# Fitting a minibinder to a Mesoplasma EIIA domain

Let us begin with a phenylalanine. It sits on a strand of our target, a PTS EIIA type-1 domain-containing protein from Mesoplasma, among nonpolar side chains bordered by lysines and an arginine. Facing it is a 63-residue minibinder. Every structure and every shift in binding here comes from computation, with no measurement to confirm it.

The target sequence: MMFIKQNRAIKIYAPADGSILDLSAISNSSIKEIIAKEGFVLQTLKHSFVSPISGKIVMILKTKRAYKIKTKAGIQMLLFLVLEDNHWKIDKFVSNTENGKKVKALRTLCDISLKKNKTDLKEEIDQIINVPILLTNVNEKTLKILKFGEVKKGDLVAILK

The starting binder: MTFKESLREEIIEFRKEVKNGEAKDYSKEDLAEVAKMFIVLAGDPELEKLAEKLLKEIEELKN

The two are predicted to dock like this:
């Protein structure tokens, strides 16, 4: 019989205060099956994000809107920052890390800087940000989402076992 | 900006990065995985086609 007791649950934490939704929440509702396989979405009004997992940064897109993290166990995660509202002028996306660097869960990963608008009352207008968290390699583990709905930054929200 | 419009912008910008040689420090496999996840997230035929084109272009890169 194969030895199968050498697994550890890999813990995944909320990157910011917000709401944990199924992946189907950010797609066209008619294409639900394609995106409901491996991941979840944090929907948030926050502009600063911690890493949901410990690992090594293997890719940061030039726009700083996507981060790929590889764990020691070989799990690969993509995190995206996706805007929902078209009223904002984003100044820039800021990475707090670099390709090849280690990151620890719950340490600051990235921030969004919003541009002040001269004609608006300014930063009091909330910007909805969707943060899809997608698992591109799970090494035959199963994603279990422990918590949908309201979460605080750093809450344990999913495991891979 | 809607989710779809935001995703389209990201696909276009990433494709430019790949075509301009600005992503040469990433492995072909890493680039391909990003393109595959764009296909998964696309949710509509035009974005899916764009992401599939990107994947083909990545697969044709010489490492």
């Amino acid at each position: 019989m194969m030895f199968i007791k050498q697994n550890r649950a890999i813990k995944i934490y909320a990157p910011a205060d917000g709401s944990i939704l199924d992946l189907s929440a950010i797609s066209n509702s008619s294409i639900k099956e394609i995106i409901a396989k491996e991941g979840f979405v944090l929907q948030t009004l926050k502009h600063s994000f911690v890493s949901p997992i410990s690992g090594k940064i293997v890719m940061i897109l030039k726009t700083k809107r996507a981060y790929k993290i590889k764990t020691k166990a070989g799990i690969q995660m993509l995190l995206f920052l996706v805007l929902e509202d078209n009223h904002w002028k984003i100044d820039k996306f800021v990475s707090n890390t670099e390709n090849g660097k280690k990151v620890k869960a719950l340490r600051t990963l990235c921030d969004i800087s919003l541009k002040k608008n001269k004609t608006d009352l300014k930063e009091e207008i909330d910007q909805i940000i969707n943060v899809p968290i997608l698992l591109t390699n799970v090494n035959e583990k199963t994603l279990k989402i422990l918590k949908f709905g309201e979460v605080k930054k750093g809450d344990l929200v999913a495991i891979l076992k | 900006m809607t989710f779809k419009e935001s995703l389209r912008e990201e696909i276009i910008e990433f494709r430019k990065e790949v075509k301009n040689g600005e992503a040469k420090d990433y492995s072909k496999e890493d680039l391909a995985e990003v393109a595959k996840m764009f296909i998964v997230l696309a949710g509509d035929p035009e974005l899916e086609k764009l992401a599939e084109k990107l994947l083909k272009e990545i697969e044709e890169l010489k490492n």

That phenylalanine is target F80. The binder's second helix lies across it and reaches the target's helical I35, while the first helix runs past target L61, K62, T63 and R65. Each design is compared with the parent sequence, meaning the best one so far.

## 1. Positions 9 and 38

We replace E with N at position 9 and F with R at position 38, and predicted binding is weaker. In the parent sequence, binder E9 forms a salt bridge with target R65, and binder F38 rests against target F80. The variant cannot be placed reliably. Losing the charge pair could matter, as could putting a cation beside an aromatic patch and R65.

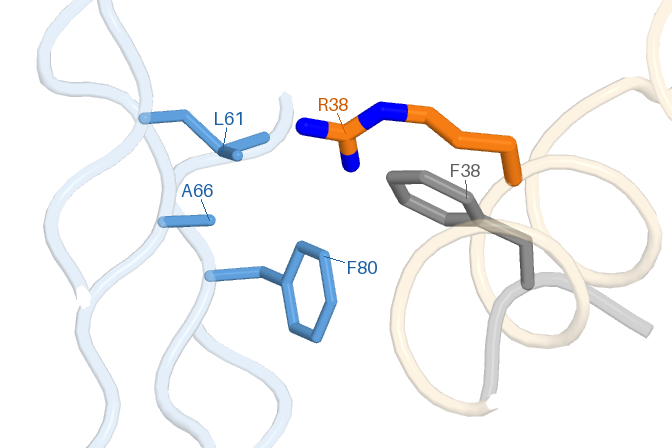
F to R at position 38 near target L61, A66 and F80, with the old side chain gray, the new one orange and target residues blue. Here and below, any dashes link polar atoms that lie close in one sampled model; some don't hold up in repeat predictions, and the text doesn't count them.

## 2. Positions 3 and 26

With F to I at position 3 and Y to F at position 26, predicted affinity is about the same. Binder residue 3 trades target I26 and V82 for L83 and N86. In the binder's connecting loop, F26 still touches target M59 but loses the hydrogen bonds to N99 and the I60 backbone. The tyrosine hydroxyl seems dispensable in this combination. We keep the parent sequence.

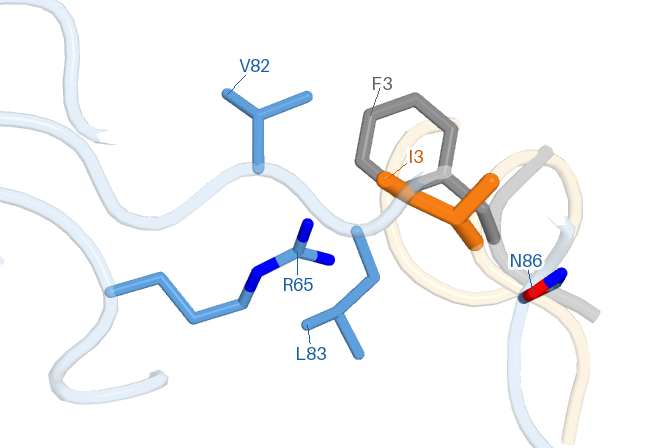
F to I at position 3 near target V82, L83 and N86, with the old binder laid onto the new pose.

## 3. Positions 3 and 6

F to Y at position 3, together with S to R at position 6, is predicted to boost binding greatly. On the first helix, Y3 leaves target I26 and V82 for L83. Binder S6 only grazes the target, and R6 likewise just brushes I90 and D91, though its charge may suit that aspartate. The binder shifts: its M37 gains target A66 but loses L134, and its F38 leaves F80. These contacts do not readily explain so large a gain. Both replacements enter the parent sequence.

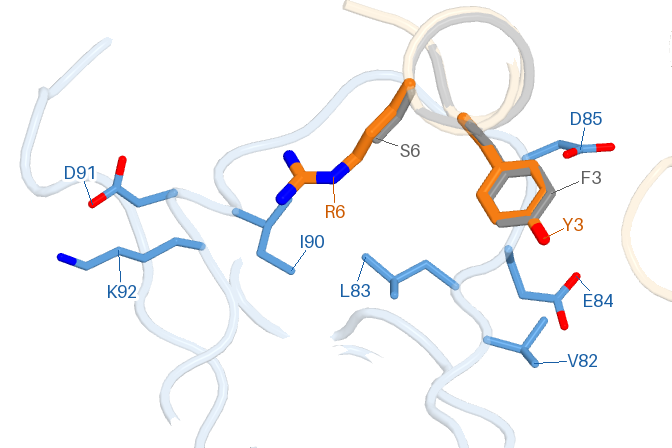
F to Y at position 3 and S to R at position 6 near target L83, I90 and D91, with the old binder laid onto the new pose.

## 4. Positions 23 and 36

Next come A to F at position 23 and K to I at position 36, and predicted affinity falls. Binder F23 gives the loop a new contact with target M59. On the second helix, however, K36 lies against target I34 and I35, whereas I36 only skims L78 in a shifted pose. Lysine's long carbon chain may reach a surface that the shorter isoleucine covers less well.

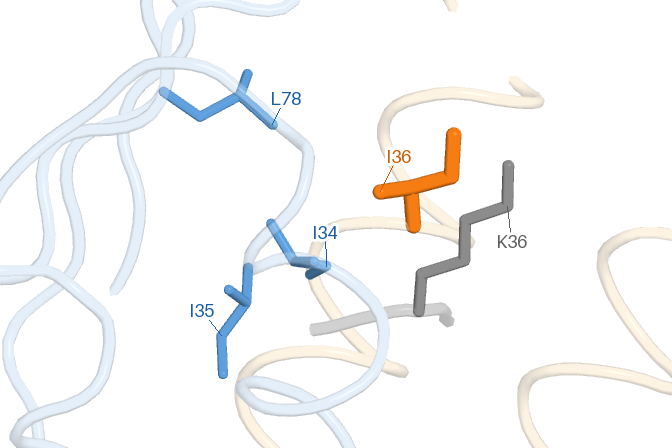
K to I at position 36 beside target I34, I35 and L78.

## 5. Positions 26, 37 and 39

The calculation strongly disfavors Y to E at position 26, M to E at position 37 and I to V at position 39. No dependable pose emerges. In the parent sequence, binder Y26 covers target M59, M37 sits on A66 and F80, and I39 lightly touches I34. Carboxylates on those nonpolar surfaces would be costly to strip of water, which is a plausible cause.

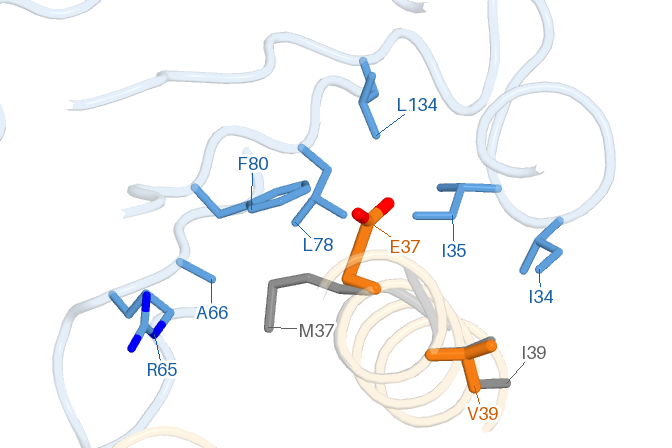
M to E at position 37 and I to V at position 39 near target I34, A66 and F80, with the variant laid onto the earlier pose.

## 6. Positions 1, 6 and 17

Now take M to R at position 1, R to K at position 6 and E to L at position 17. Predicted binding is much weaker. Binder residue 1 loses its faint touch on target W88, while K6 gains a hydrogen bond to the D91 backbone. L17 gives up glutamate's salt bridge with target K62, and as the pose moves, binder E10 loses its own with R65. The first helix may need its pairing with this basic loop.

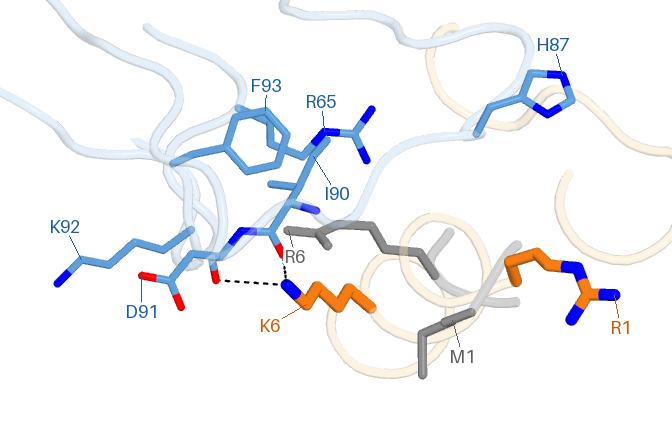
R to K at position 6 and M to R at position 1, with target R65, I90 and D91.

## 7. Positions 13 and 33

Predicted affinity decreases sharply with E to D at position 13 and E to A at position 33. Binder D13 keeps the charge but no longer reaches target K62. A33 surrenders the salt bridge with target K68 and the contact with T136, scarcely meeting L78 and F80 instead. Binder E22 picks up K62 in the shifted pose, apparently without making up the loss.

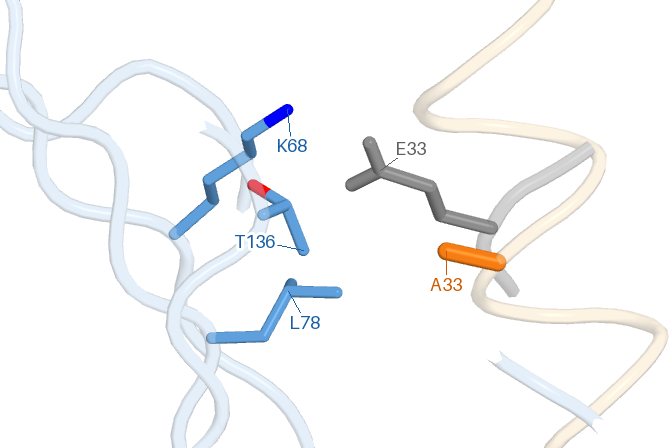
E to A at position 33 near target K68, L78 and T136.

## 8. Positions 10 and 37

Here we try E to Q at position 10 and M to Q at position 37, and predicted affinity falls steeply. Binder Q10 stays against target R65 and bonds to the L81 backbone, but loses the salt bridge and the hydrogen bond to T63. Q37 moves from target A66 and F80 to L78, F80, L134 and T136. Touching more residues need not help: an amide is probably a poor partner for such greasy neighbors. The pose also shifts, taking binder V40 off target I31.

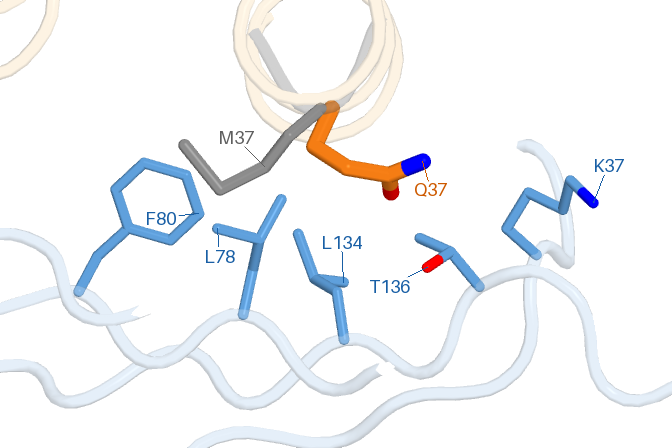
M to Q at position 37 among target L78, F80, L134 and T136, with the old binder laid onto the new pose.

## 9. Positions 33 and 41

E to R at position 33 with L to V at position 41 is predicted to diminish binding greatly. Binder R33 finds a hydrogen bond to the target's I35 backbone, but puts a positive charge near K68, where glutamate forms a salt bridge. Binder L41 spans target R65, F80 and V82, while V41 keeps only V82. Repulsion and thinner packing could both contribute.

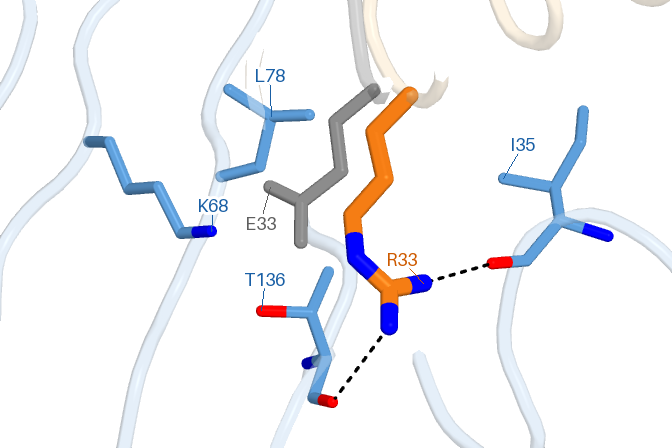
E to R at position 33 near target I35, K68 and T136.

## 10. Positions 14, 17 and 38

With F to Y at position 14, E to Y at position 17 and F to E at position 38, predicted binding is far weaker. Binder Y14 holds target L61 and adds a hydrogen bond to the K62 backbone, but Y17 loses the salt bridge to that lysine. Binder residue 38, previously just grazing target L61, now pairs with R65. That new bridge may not repay the cost of bringing a charge near the nonpolar center.

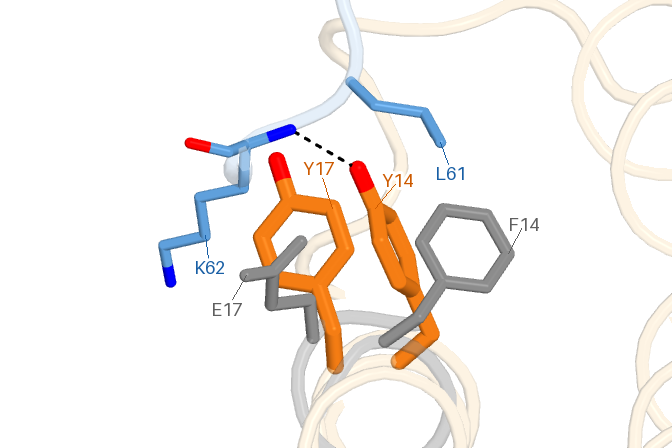
F to Y at position 14 and E to Y at position 17 beside target L61 and K62.

## 11. Positions 1 and 36

M to H at position 1 plus K to I at position 36 is heavily disfavored by the calculation. Binder H1 loses a marginal contact with target W88, and I36 keeps I34 but not I35. Target L61 also exchanges binder F14 for M37 and F38. Isoleucine again covers less than lysine, though these modest changes hardly explain the size of the drop.

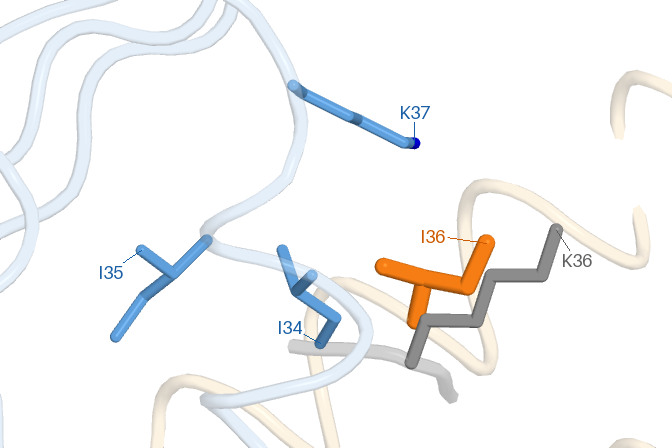
K to I at position 36 near target I34, I35 and K37.

## 12. Positions 26, 33 and 40

Consider Y to L at position 26, E to A at position 33 and V to A at position 40. Predicted affinity decreases greatly, and the binding pose is uncertain. The replacements remove the ring over target M59, the acid facing K68, and much of the side chain against I31 and I35. Any of these losses could be responsible.

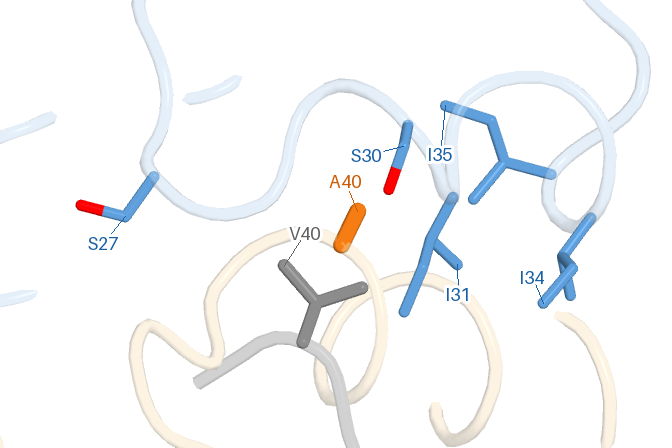
V to A at position 40 beside target I31, I34 and I35.

## 13. Positions 14, 26 and 40

For F to W at position 14, Y to F at position 26 and V to I at position 40, predicted binding is much weaker. Again there is no trustworthy pose. Since binder F26 is tolerated in design 2, suspicion leans toward crowding, by W14 at target L61 or by I40 at target I31 and I35. That earlier design has a different background, however.

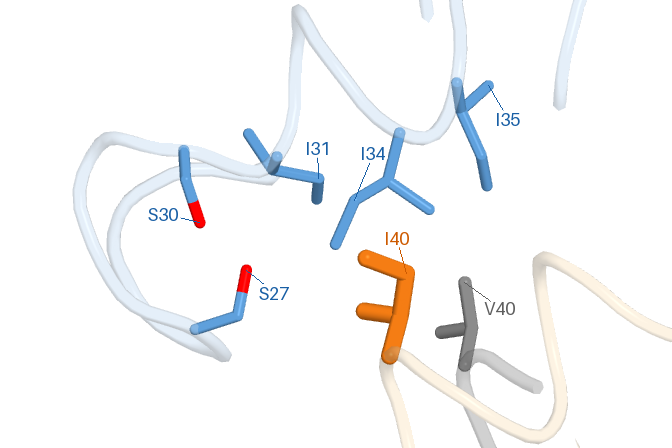
V to I at position 40 beside target I31, I34 and I35.

## 14. Positions 10, 32 and 43

We make E to M at position 10, A to K at position 32 and G to Q at position 43, and predicted affinity rises substantially. Binder M10 gives up glutamate's bonds to target T63 and R65, lying instead against R65 and F80. A flexible nonpolar chain plausibly suits both the arginine's carbon stem and the ring. Binder residue 32 has no lasting contact before or after, and Q43 only brushes target I26.

As the pose adjusts, binder M1 and Y3 gain backbone hydrogen bonds with target N86 and D85, respectively, and binder R6 now forms a salt bridge with D91. No replacement can claim the gain alone, and all three join the parent sequence.

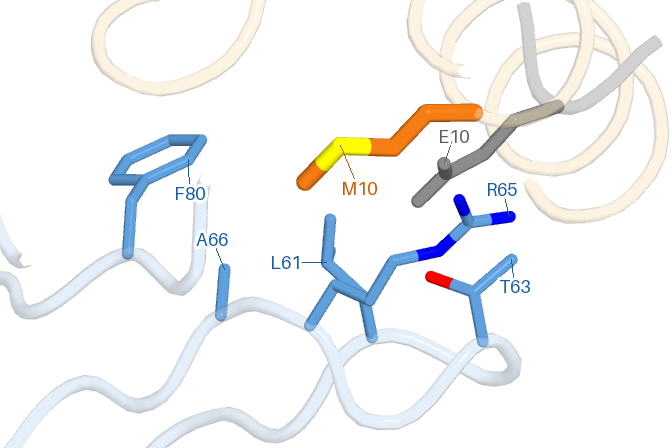
E to M at position 10 among target T63, R65 and F80.

## 15. Positions 9, 13 and 33

E to K at position 9, E to W at position 13 and E to D at position 33 leave predicted affinity essentially unchanged. Binder K9 loses the salt bridge with target R65, while W13 extends its packing from T63 to L61 and K62. D33 preserves the bridge to target K68 and adds a hydrogen bond to T136. Gains and losses may cancel, and the parent sequence stays.

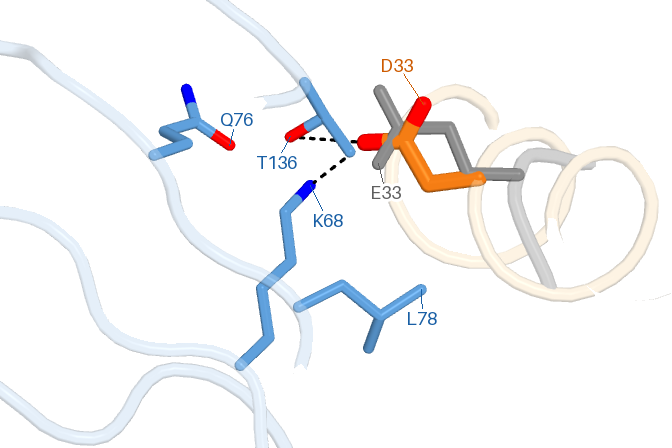
E to D at position 33 near target K68, Q76 and T136.

## 16. Positions 6, 10 and 39

With R to V at position 6, M to W at position 10 and I to L at position 39, predicted affinity decreases. Binder W10 still meets target R65 and F80, and L39 still meets I34. V6, though, loses arginine's packing on target L83, its hydrogen bond to N86 and its salt bridge with D91. That is the most visible loss, although tryptophan's bulk may also matter.

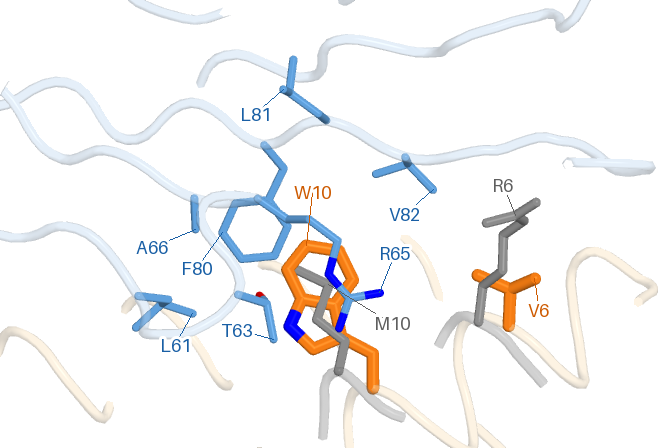
M to W at position 10 and R to V at position 6, with target R65, F80 and V82.

## What this target wants

The best binder is design 14, which carries Y3, R6, M10, K32 and Q43. Its modelled interface is confident, and its predicted binding is far stronger than at the start.

Its sequence: MTYKERLREMIIEFRKEVKNGEAKDYSKEDLKEVAKMFIVLAQDPELEKLAEKLLKEIEELKN

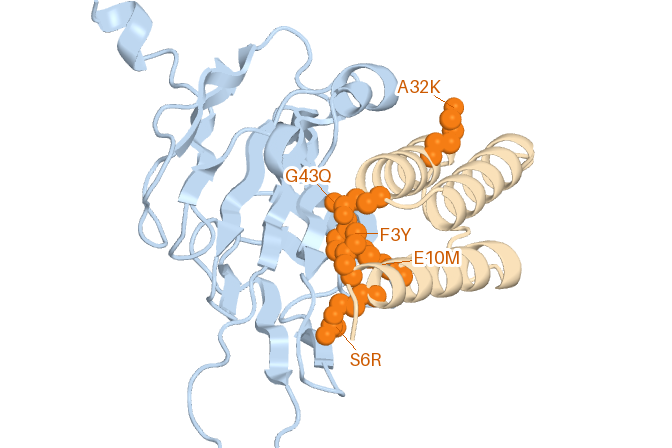
The final complex, with the target pale blue, the binder pale orange and side chains that differ from the start as orange spheres.

The predictions favor a nonpolar center: binder M10, M37 and F38 around target F80, with L41 on target I26 and V82, and V40 against I31, I34 and I35. Alongside it, they favor aromatic rings at binder positions 14 and 26, over target L61 and M59, and a long side chain at position 36 against I34.

At the rim, they favor matched charges: arginine at binder position 6 for target D91, glutamate at 17 beside K62, and either acid at 33 for K68. Positions 9 and 13 appear more flexible.

The calculations argue against polar residues at binder position 37, charges at 38, alanine or arginine at 33, isoleucine at 36, and resizing V40 or shortening L41. Because every design combines replacements, these preferences remain inferences about individual positions.